# An antibody Fv against a molybdopterin synthase sulfur carrier subunit

The target is the molybdopterin synthase sulfur carrier subunit from Halobacteriales: MTVEWRLFADLAERAGQRRVSVRVEPTATVGDALAALFEACPALRERGLDDDSSAVRDSVTVLCDGDPAATDDPVDDADELALLPPASGG

The starting Fv is: VH: QVQLVQSGAEVKKPGASVKVSCKAFGYTFTSYYIHWVRQAPGQGLEWVGWINPKSGKTNYAQKFQGRVTMTRDTSISTAYMELSRLRSDDTAVYYCARGKGDAGTLKIWGQGTMVTVSS VL: DIQMTQSPSSVSASVGDRVTIACRASESIDSLFNWYQQRPGKAPQLLIYATSILMSGVPSRFSGSGSGTDFTLTINSLQPEDFATYYCQQYHLGRATFGGGTKLEIK

The predicted pose of the binder on its target:
């Protein structure tokens, strides 16, 4: 199945685009969709993953249909995935 | 396509109960919360509560605590909201809506079920 | 618990006008803040999430902003399809709360 990432701020600049479609298995998680995103846009890996642990950095936020999502949450092709910097004062 | 389809309109007398159904299509029912929101005629939106279909856990707005029960049947991908001891001011359209979690950002809405309470 | 005060309750405007709708929360909360549009006889539609992010397909004439207790929805250059009722929403302590709504009418 295909899911779409929306990228904002410096994430969009690093990727060179604001929307990235990735292909994942029908049973994919948010983590699988992130891995596919970083494979499609390697420039995002340094910004999005901790160098030591490969965990998602605290300096990025993942939303699924506007709600905060954990990496082990399931996704479907109707979901809107967003990757953005953390919400900090206005 | 993802959609929520609700049961038909209901007319009830004061003191009765009503049970509204919300059937989910096109997604894994247990992966998303179902929220219930009502709207009295000419009035605003009022959150009633949510159910997590995976666990069956619920959370109700304080105003409805003790009168509302939310349940689900995962074998038919259906959520239910039952409101008891109905009064005329419970007359409203009742919506179900899908949210990823308890935070209540609601992208996918059912068509609404009109419940009329009159003597 | 949390009260959402939405203002104005109604506004009359013309096509091409700029309109600003405000919501104030009774407490400052670092939670999600959303805006919904509802046309007569229809279910609400999510318009803006996370204060300022437009849902896919929402025209760029819509914008959201705010922080702390004060949030706004702005519509630049109103179109005929924008005449509807608008609701803000926030999440607090496992509960959602909607504002009272703003009815936007043709002048």
């Amino acid at each position: 199945m295909t899911v779409e990432w929306r990228l904002f701020a410096d994430l969009a600049e690093r990727a060179g685009q604001r929307r990235v479609s990735v292909r994942v298995e029908p049973t994919a998680t948010v983590g699988d969709a992130l891995a596919a995103l970083f494979e499609a846009c390697p420039a995002l890996r340094e910004r999005g993953l901790d160098d030591d642990s490969s965990a998602v950095r605290d300096s990025v936020t993942v939303l699924c249909d506007g709600d905060p999502a954990a990496t082990d949450d399931p996704v479907d092709d109707a979901d809107e995935l967003a990757l953005l910097p953390p919400a900090s004062g206005g | 396509q993802v959609q929520l389809v609700q049961s038909g309109a209901e007319v009830k007398k004061p003191g009765a109960s009503v049970k509204v159904s919300c059937k989910a299509f096109g997604y894994t029912f247990t992966s998303y919360y179902i929220h219930w929101v009502r709207q009295a005629p000419g009035q605003g939106l009022e959150w009633v509560g949510w159910i997590n279909p995976k666990s069956g856990k619920t959370n109700y707005a304080q105003k409805f605590q003790g009168r509302v029960t939310m349940t689900r049947d995962t074998s038919i991908s259906t959520a239910y909201m039952e409101l008891s001891r109905l009064r005329s001011d419970d007359t409203a359209v009742y919506y179900c809506a899908r949210g990823k979690g308890d935070a209540g950002t609601l992208k996918i809405w059912g068509q609404g079920t009109m419940v009329t309470v009159s003597s | 618990d949390i009260q959402m005060t939405q203002s104005p309750s109604s506004v009359s405007a013309s096509v091409g006008d700029r309109v600003t709708i405000a919501c104030r929360a009774s407490e400052s909360i670092d939670s999600l803040f959303n805006w919904y549009q509802q046309r007569p006889g229809k279910a609400p539609q999510l318009l803006i999430y996370a204060t300022s992010i437009l849902m896919s397909g929402v025209p760029s004439r819509f914008s959201g902003s705010g922080s702390g207790t004060d949030f706004t929805l702005t519509i630049n250059s109103l179109q005929p399809e924008d005449f509807a009722t608008y609701y803000c929403q926030q999440y607090h302590l496992g509960r959602a709360t909607f504002g009272g709504g703003t009815k936007l009418e043709i002048k």

Numbering is sequential along each chain. Antibody residues are marked heavy or light, and unmarked residues belong to the target. All structures are computed rather than measured, as is every verdict on whether a replacement strengthens, weakens or preserves binding.

The heavy chain faces acidic loops bearing Asp65, Asp67, Asp76 and Asp79. The light chain lies mainly across strands, where hydrophobic Phe8, Leu63 and Leu84 accompany charged Arg6, Arg19 and Glu80. Each mutant is made from and compared with the template, the best design so far.

## Contacts around Asp65 and Glu80

Heavy Lys107Leu, in CDR-H3, is expected to hurt binding severely. The lysine forms a salt bridge with Asp65 and a hydrogen bond to the Ala78 backbone. Leucine's side chain can make neither, which may be why the mutant cannot be placed reliably on the target.

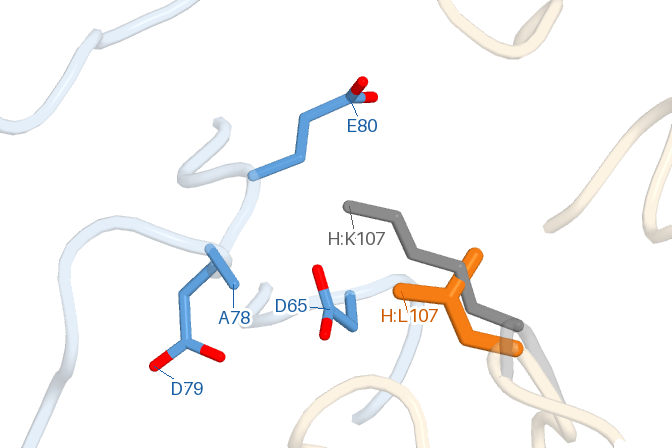
Heavy Lys107Leu is laid onto the template's pose near Asp65 and Ala78, with the old side chain gray, the new one orange and target residues blue. Throughout, dashed lines are the polar contacts of just the one model drawn; the text counts only contacts that most of the models share.

A large loss is also expected from light Tyr49Trp. This framework tyrosine rests against Leu63, Gly66 and Glu80 and hydrogen-bonds to the glutamate. The mutant yields no dependable complex, perhaps because the larger indole fits poorly and lacks the hydroxyl.

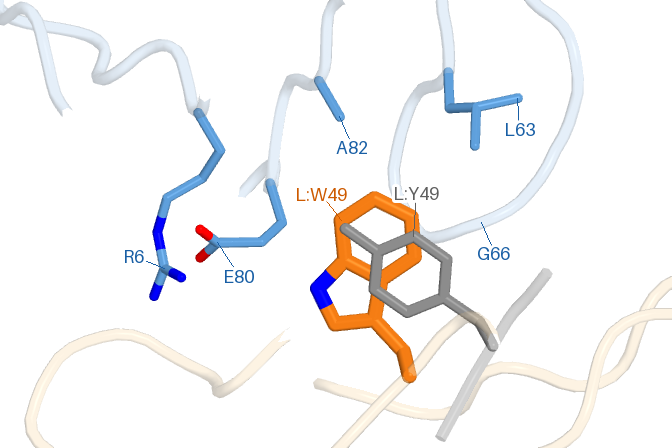
Light Tyr49Trp is shown with Leu63, Gly66 and Glu80.

Together, heavy Gly99Ser, light Ser31Tyr and light Ser56Tyr are expected to help, and this mutant becomes the template. Light Tyr31 brings CDR-L1 just within reach of Thr61, Leu63 and Leu84, where serine has no lasting contact. In CDR-L2, light Tyr56 trades hydrogen bonds to Arg19 and Glu80 for one from its backbone to Glu80. Heavy position 99 only grazes Asp67 either way. No single replacement can take the credit.

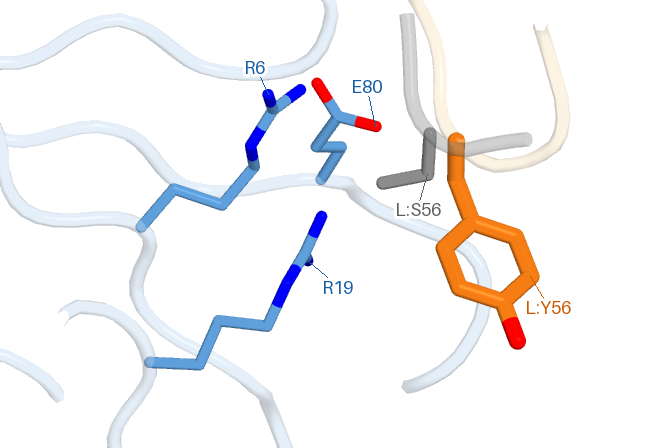
Light Ser56Tyr appears beside Arg6, Arg19 and Glu80.

## The heavy chain on the acidic loops

Heavy Thr105Glu is expected to hurt badly. The CDR-H3 threonine lies against Gly66 and hydrogen-bonds to its backbone and to Asp67. Glutamate probably forces a longer, negative side chain against that aspartate, and no convincing binding arrangement emerges.

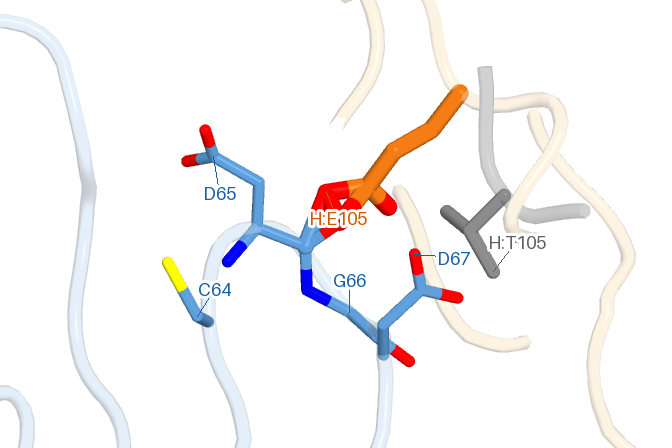
Heavy Thr105Glu is drawn with Asp65, Gly66 and Asp67.

Combining heavy Ser31Asn, Ser99His and Lys107Tyr is likewise expected to hurt greatly. In the template these positions meet Pro74, brush Asp67 and pair with Asp65, respectively, but the mutant's placement is too uncertain to interpret. Losing the lysine is a plausible cause, given the leucine result, though the other replacements may contribute.

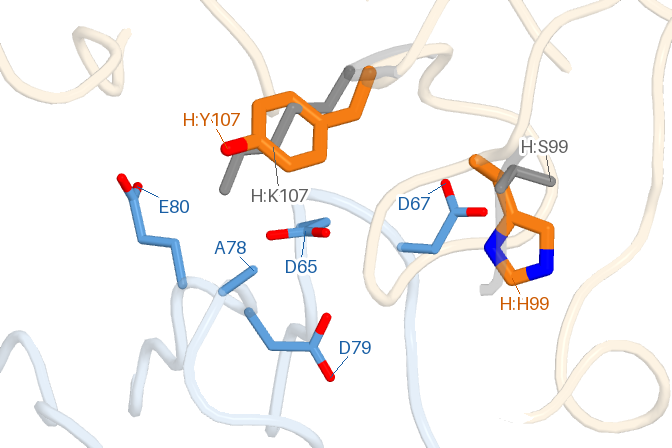
Heavy Lys107Tyr and Ser99His are laid onto the template's pose near Asp65, Asp67 and Ala78.

Heavy Ser31His, in CDR-H1, is expected to help and is carried forward. Serine touches only Pro74, whereas histidine also reaches Asp76 and hydrogen-bonds to it. The imidazole seems to suit this spot by offering a flat face to the proline and a donor to the carboxylate. Nearby, the salt bridge to Asp79 passes from heavy Arg98 to heavy Lys100.

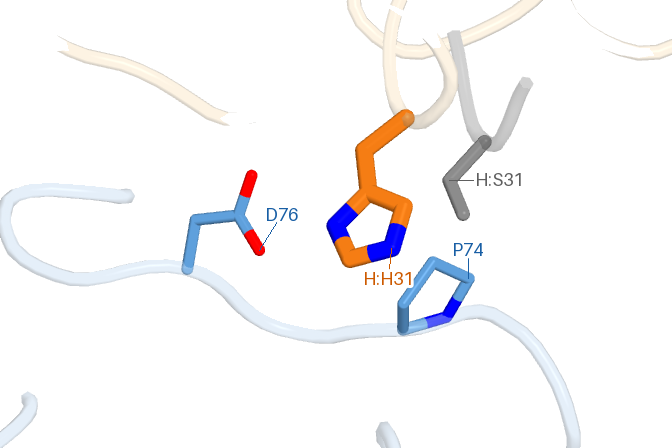
Heavy Ser31His is shown with Pro74 and Asp76.

## CDR-L2 along the strands

Light Met55Lys is expected to help as well, and it joins the template. The methionine has no persistent contact at this stage, and lysine only skims Glu80. Other contacts appear, including a salt bridge from heavy Lys107 to Glu80 and a hydrogen bond from light Tyr49 to Arg6. The benefit may therefore be indirect, or may reflect positive charge near an acidic surface.

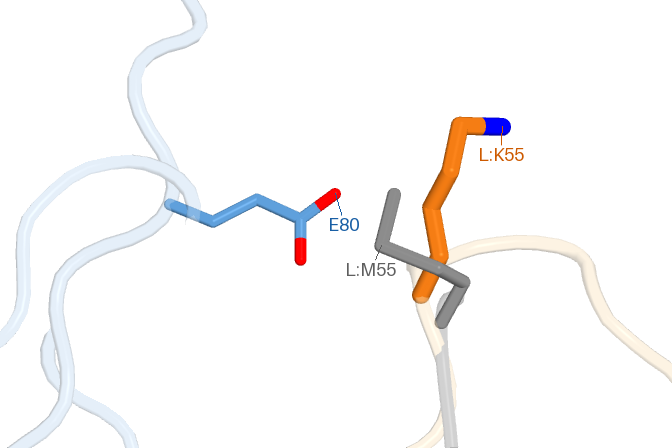
Light Met55Lys appears beside Glu80.

Light Leu54Ile is expected to make little difference, so leucine stays. Both residues hydrogen-bond to Arg6 through their own backbone, which presumably makes side-chain branching unimportant. The bridge from heavy Lys107 to Glu80 disappears without evident cost.

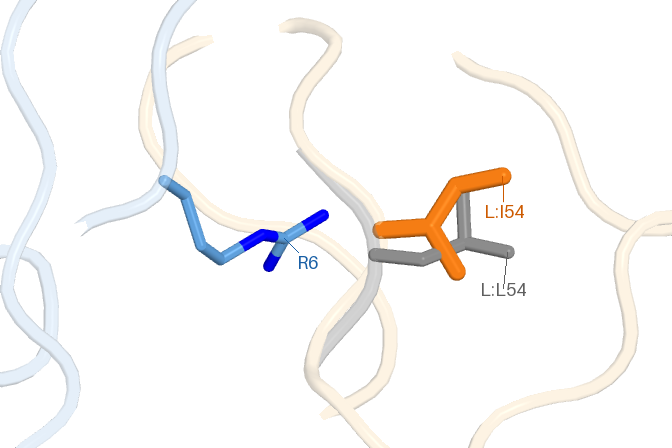
Light Leu54Ile is drawn with Arg6.

## Around Pro74, Asp76 and Asp79

Heavy Tyr32Arg, Asp102Ser and Gly104Ala are together expected to hurt. Heavy Arg32 turns the tyrosine's hydrogen bonds with Asp76 and Asp79 into salt bridges, but heavy Lys100 loses those same partners and turns to Asp73. Heavy Ala104 lacks the glycine's backbone hydrogen bond to Asp67, while heavy position 102 stays marginal. The cations may be competing for the same acids, although the effects cannot be separated.

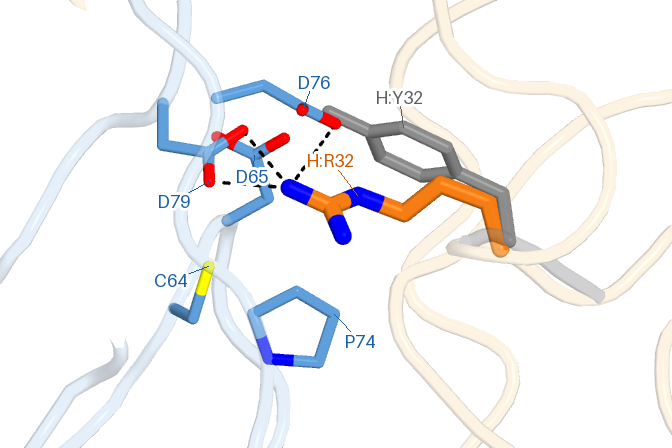
Heavy Tyr32Arg is shown with Pro74, Asp76 and Asp79.

The mutant carrying heavy His31Glu, heavy Lys100Trp and light Leu32Gln is expected to suffer severely. It finds no trustworthy orientation on the target. Glutamate replaces a hydrogen-bond partner of Asp76 with a like charge, tryptophan removes the cation paired with Asp76 and Asp79, and glutamine puts a polar group where leucine meets Pro68. Any of these could be responsible.

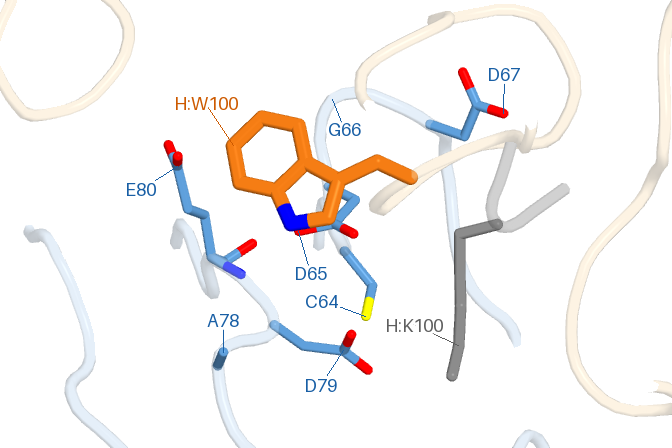
Heavy Lys100Trp is laid onto the template's pose near Cys64, Asp67 and Asp79.

## The light chain beside Arg6

Light Tyr49Glu is expected to hurt sharply. Glutamate still touches Gly66, but gives up the contact with Leu63 and the hydrogen bonds to Arg6 and Glu80, and it probably repels the latter. Taken with the tryptophan result, this suggests a site suited to tyrosine's particular size and polar tip.

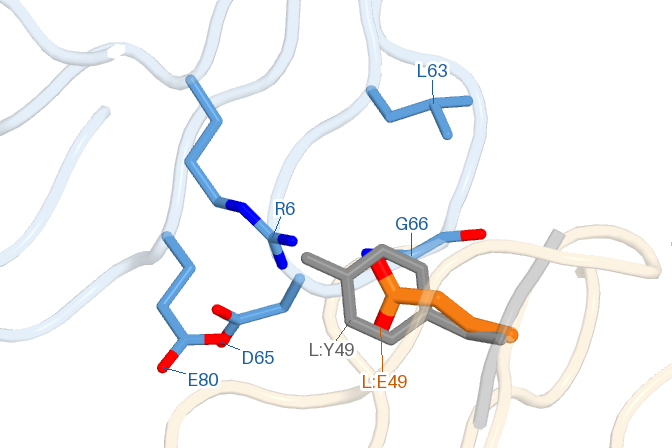
Light Tyr49Glu appears among Arg6, Leu63, Gly66 and Glu80.

With light Leu54Gln, predicted binding is essentially unchanged, and the template stands. The backbone hydrogen bond to Arg6 survives again, so this position appears to accept polar and aliphatic side chains alike.

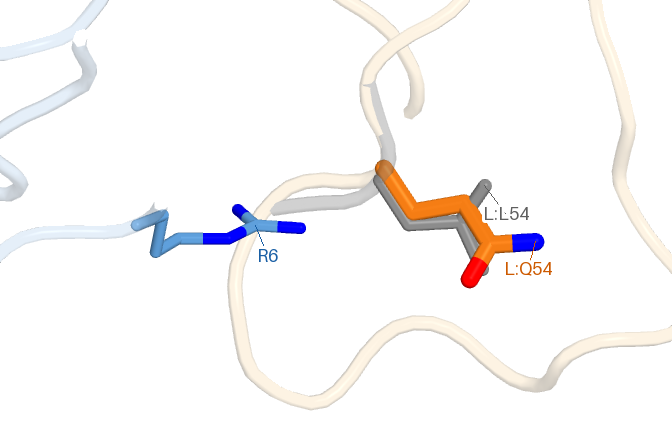
Light Leu54Gln is shown beside Arg6.

## CDR-H3 from Asp65 to Asp67

Heavy Thr105Ala is expected to be neutral and is not adopted. Alanine loses the hydroxyl's hydrogen bonds, yet still sits against Gly66 and keeps its backbone bond to Asp67. The hydroxyl thus seems dispensable, and the earlier glutamate penalty more likely comes from added charge or bulk.

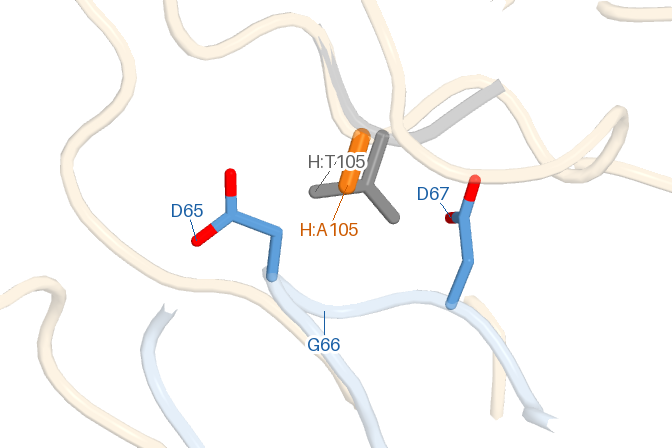
Heavy Thr105Ala is drawn with Asp65, Gly66 and Asp67.

At the base of CDR-H3, heavy Arg98Tyr is expected to hurt. Arginine forms a salt bridge with Asp65, which tyrosine scarcely reaches, and heavy Lys107 also loses its bridge to Glu80. A neutral ring is apparently a poor substitute for positive charge here.

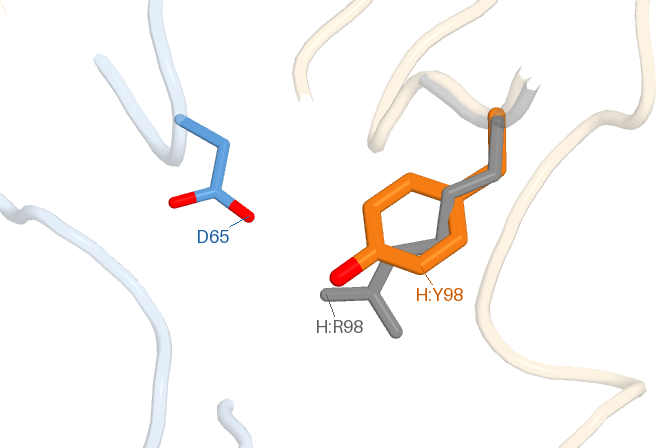
Heavy Arg98Tyr appears beside Asp65.

## The light chain beside Glu80

Heavy Ser99Gly, light Tyr56Ser and light Arg95Leu are jointly expected to hurt. In the current template, light Tyr56 lies against Arg6 and Glu80 and hydrogen-bonds to Glu4, whereas serine bonds only to Glu80. Heavy position 99 still just brushes Asp67, and light position 95, in CDR-L3, has no stable contact in either form. The missing ring may matter, but heavy-chain bonds to Asp67 and Asp76 also vanish, and the cause is not isolated.

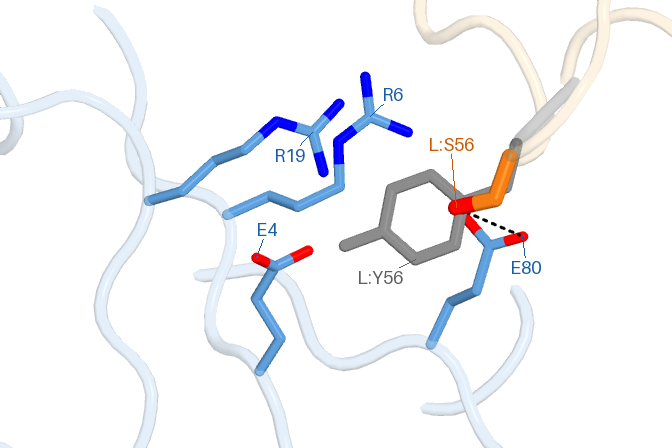
Light Tyr56Ser is shown with Glu4, Arg6, Arg19 and Glu80.

Light Lys55Asn is expected to hurt, so lysine is retained. Asparagine loses the faint contact with Glu80, and heavy Lys107 no longer rests against Asp65 or bonds to the Ala78 backbone. Since lysine outranks both methionine and asparagine, its charge is probably the useful feature.

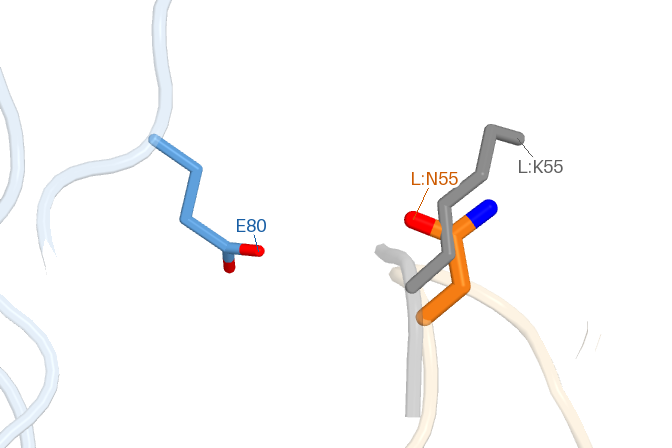
Light Lys55Asn is drawn beside Glu80.

## The whole interface

The best design of the series carries heavy Ser31His and Gly99Ser with light Ser31Tyr, Met55Lys and Ser56Tyr. It is predicted to bind far better than the starting Fv, and its interface is modelled with confidence.

Its sequence is: VH: QVQLVQSGAEVKKPGASVKVSCKAFGYTFTHYYIHWVRQAPGQGLEWVGWINPKSGKTNYAQKFQGRVTMTRDTSISTAYMELSRLRSDDTAVYYCARSKGDAGTLKIWGQGTMVTVSS VL: DIQMTQSPSSVSASVGDRVTIACRASESIDYLFNWYQQRPGKAPQLLIYATSILKYGVPSRFSGSGSGTDFTLTINSLQPEDFATYYCQQYHLGRATFGGGTKLEIK

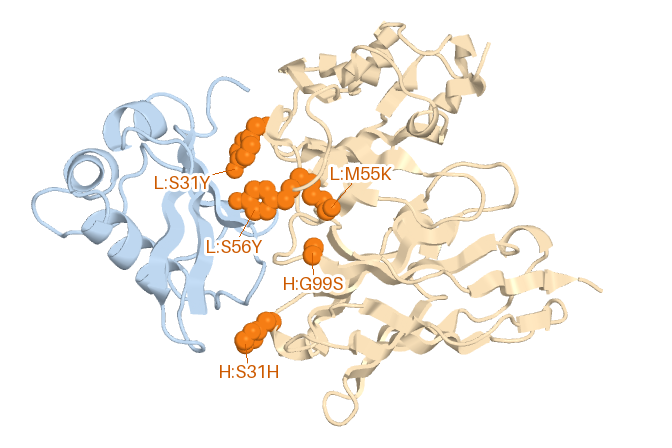
The final complex is shown with the target pale blue, the Fv pale orange and side chains that differ from the start as orange spheres.

On the acidic loops, the predictions favor cations and hydrogen-bond donors: heavy Arg98 and heavy Lys107 at Asp65, and heavy His31 at Asp76. Heavy Tyr32 and heavy Lys100 engage Asp76 and Asp79, though neither is tested alone. On the strands, they favor tyrosine at light 49 and lysine at light 55. Light Tyr31 and light Tyr56 add aromatic contact in the final model, with support only from combined replacements. Light 54 and heavy 105, which bond through their backbones, allow some latitude.

The changes to avoid, by these predictions, are glutamate at heavy 105 or light 49, a bulkier ring at light 49, and loss of positive charge at heavy 98, heavy 107 or light 55.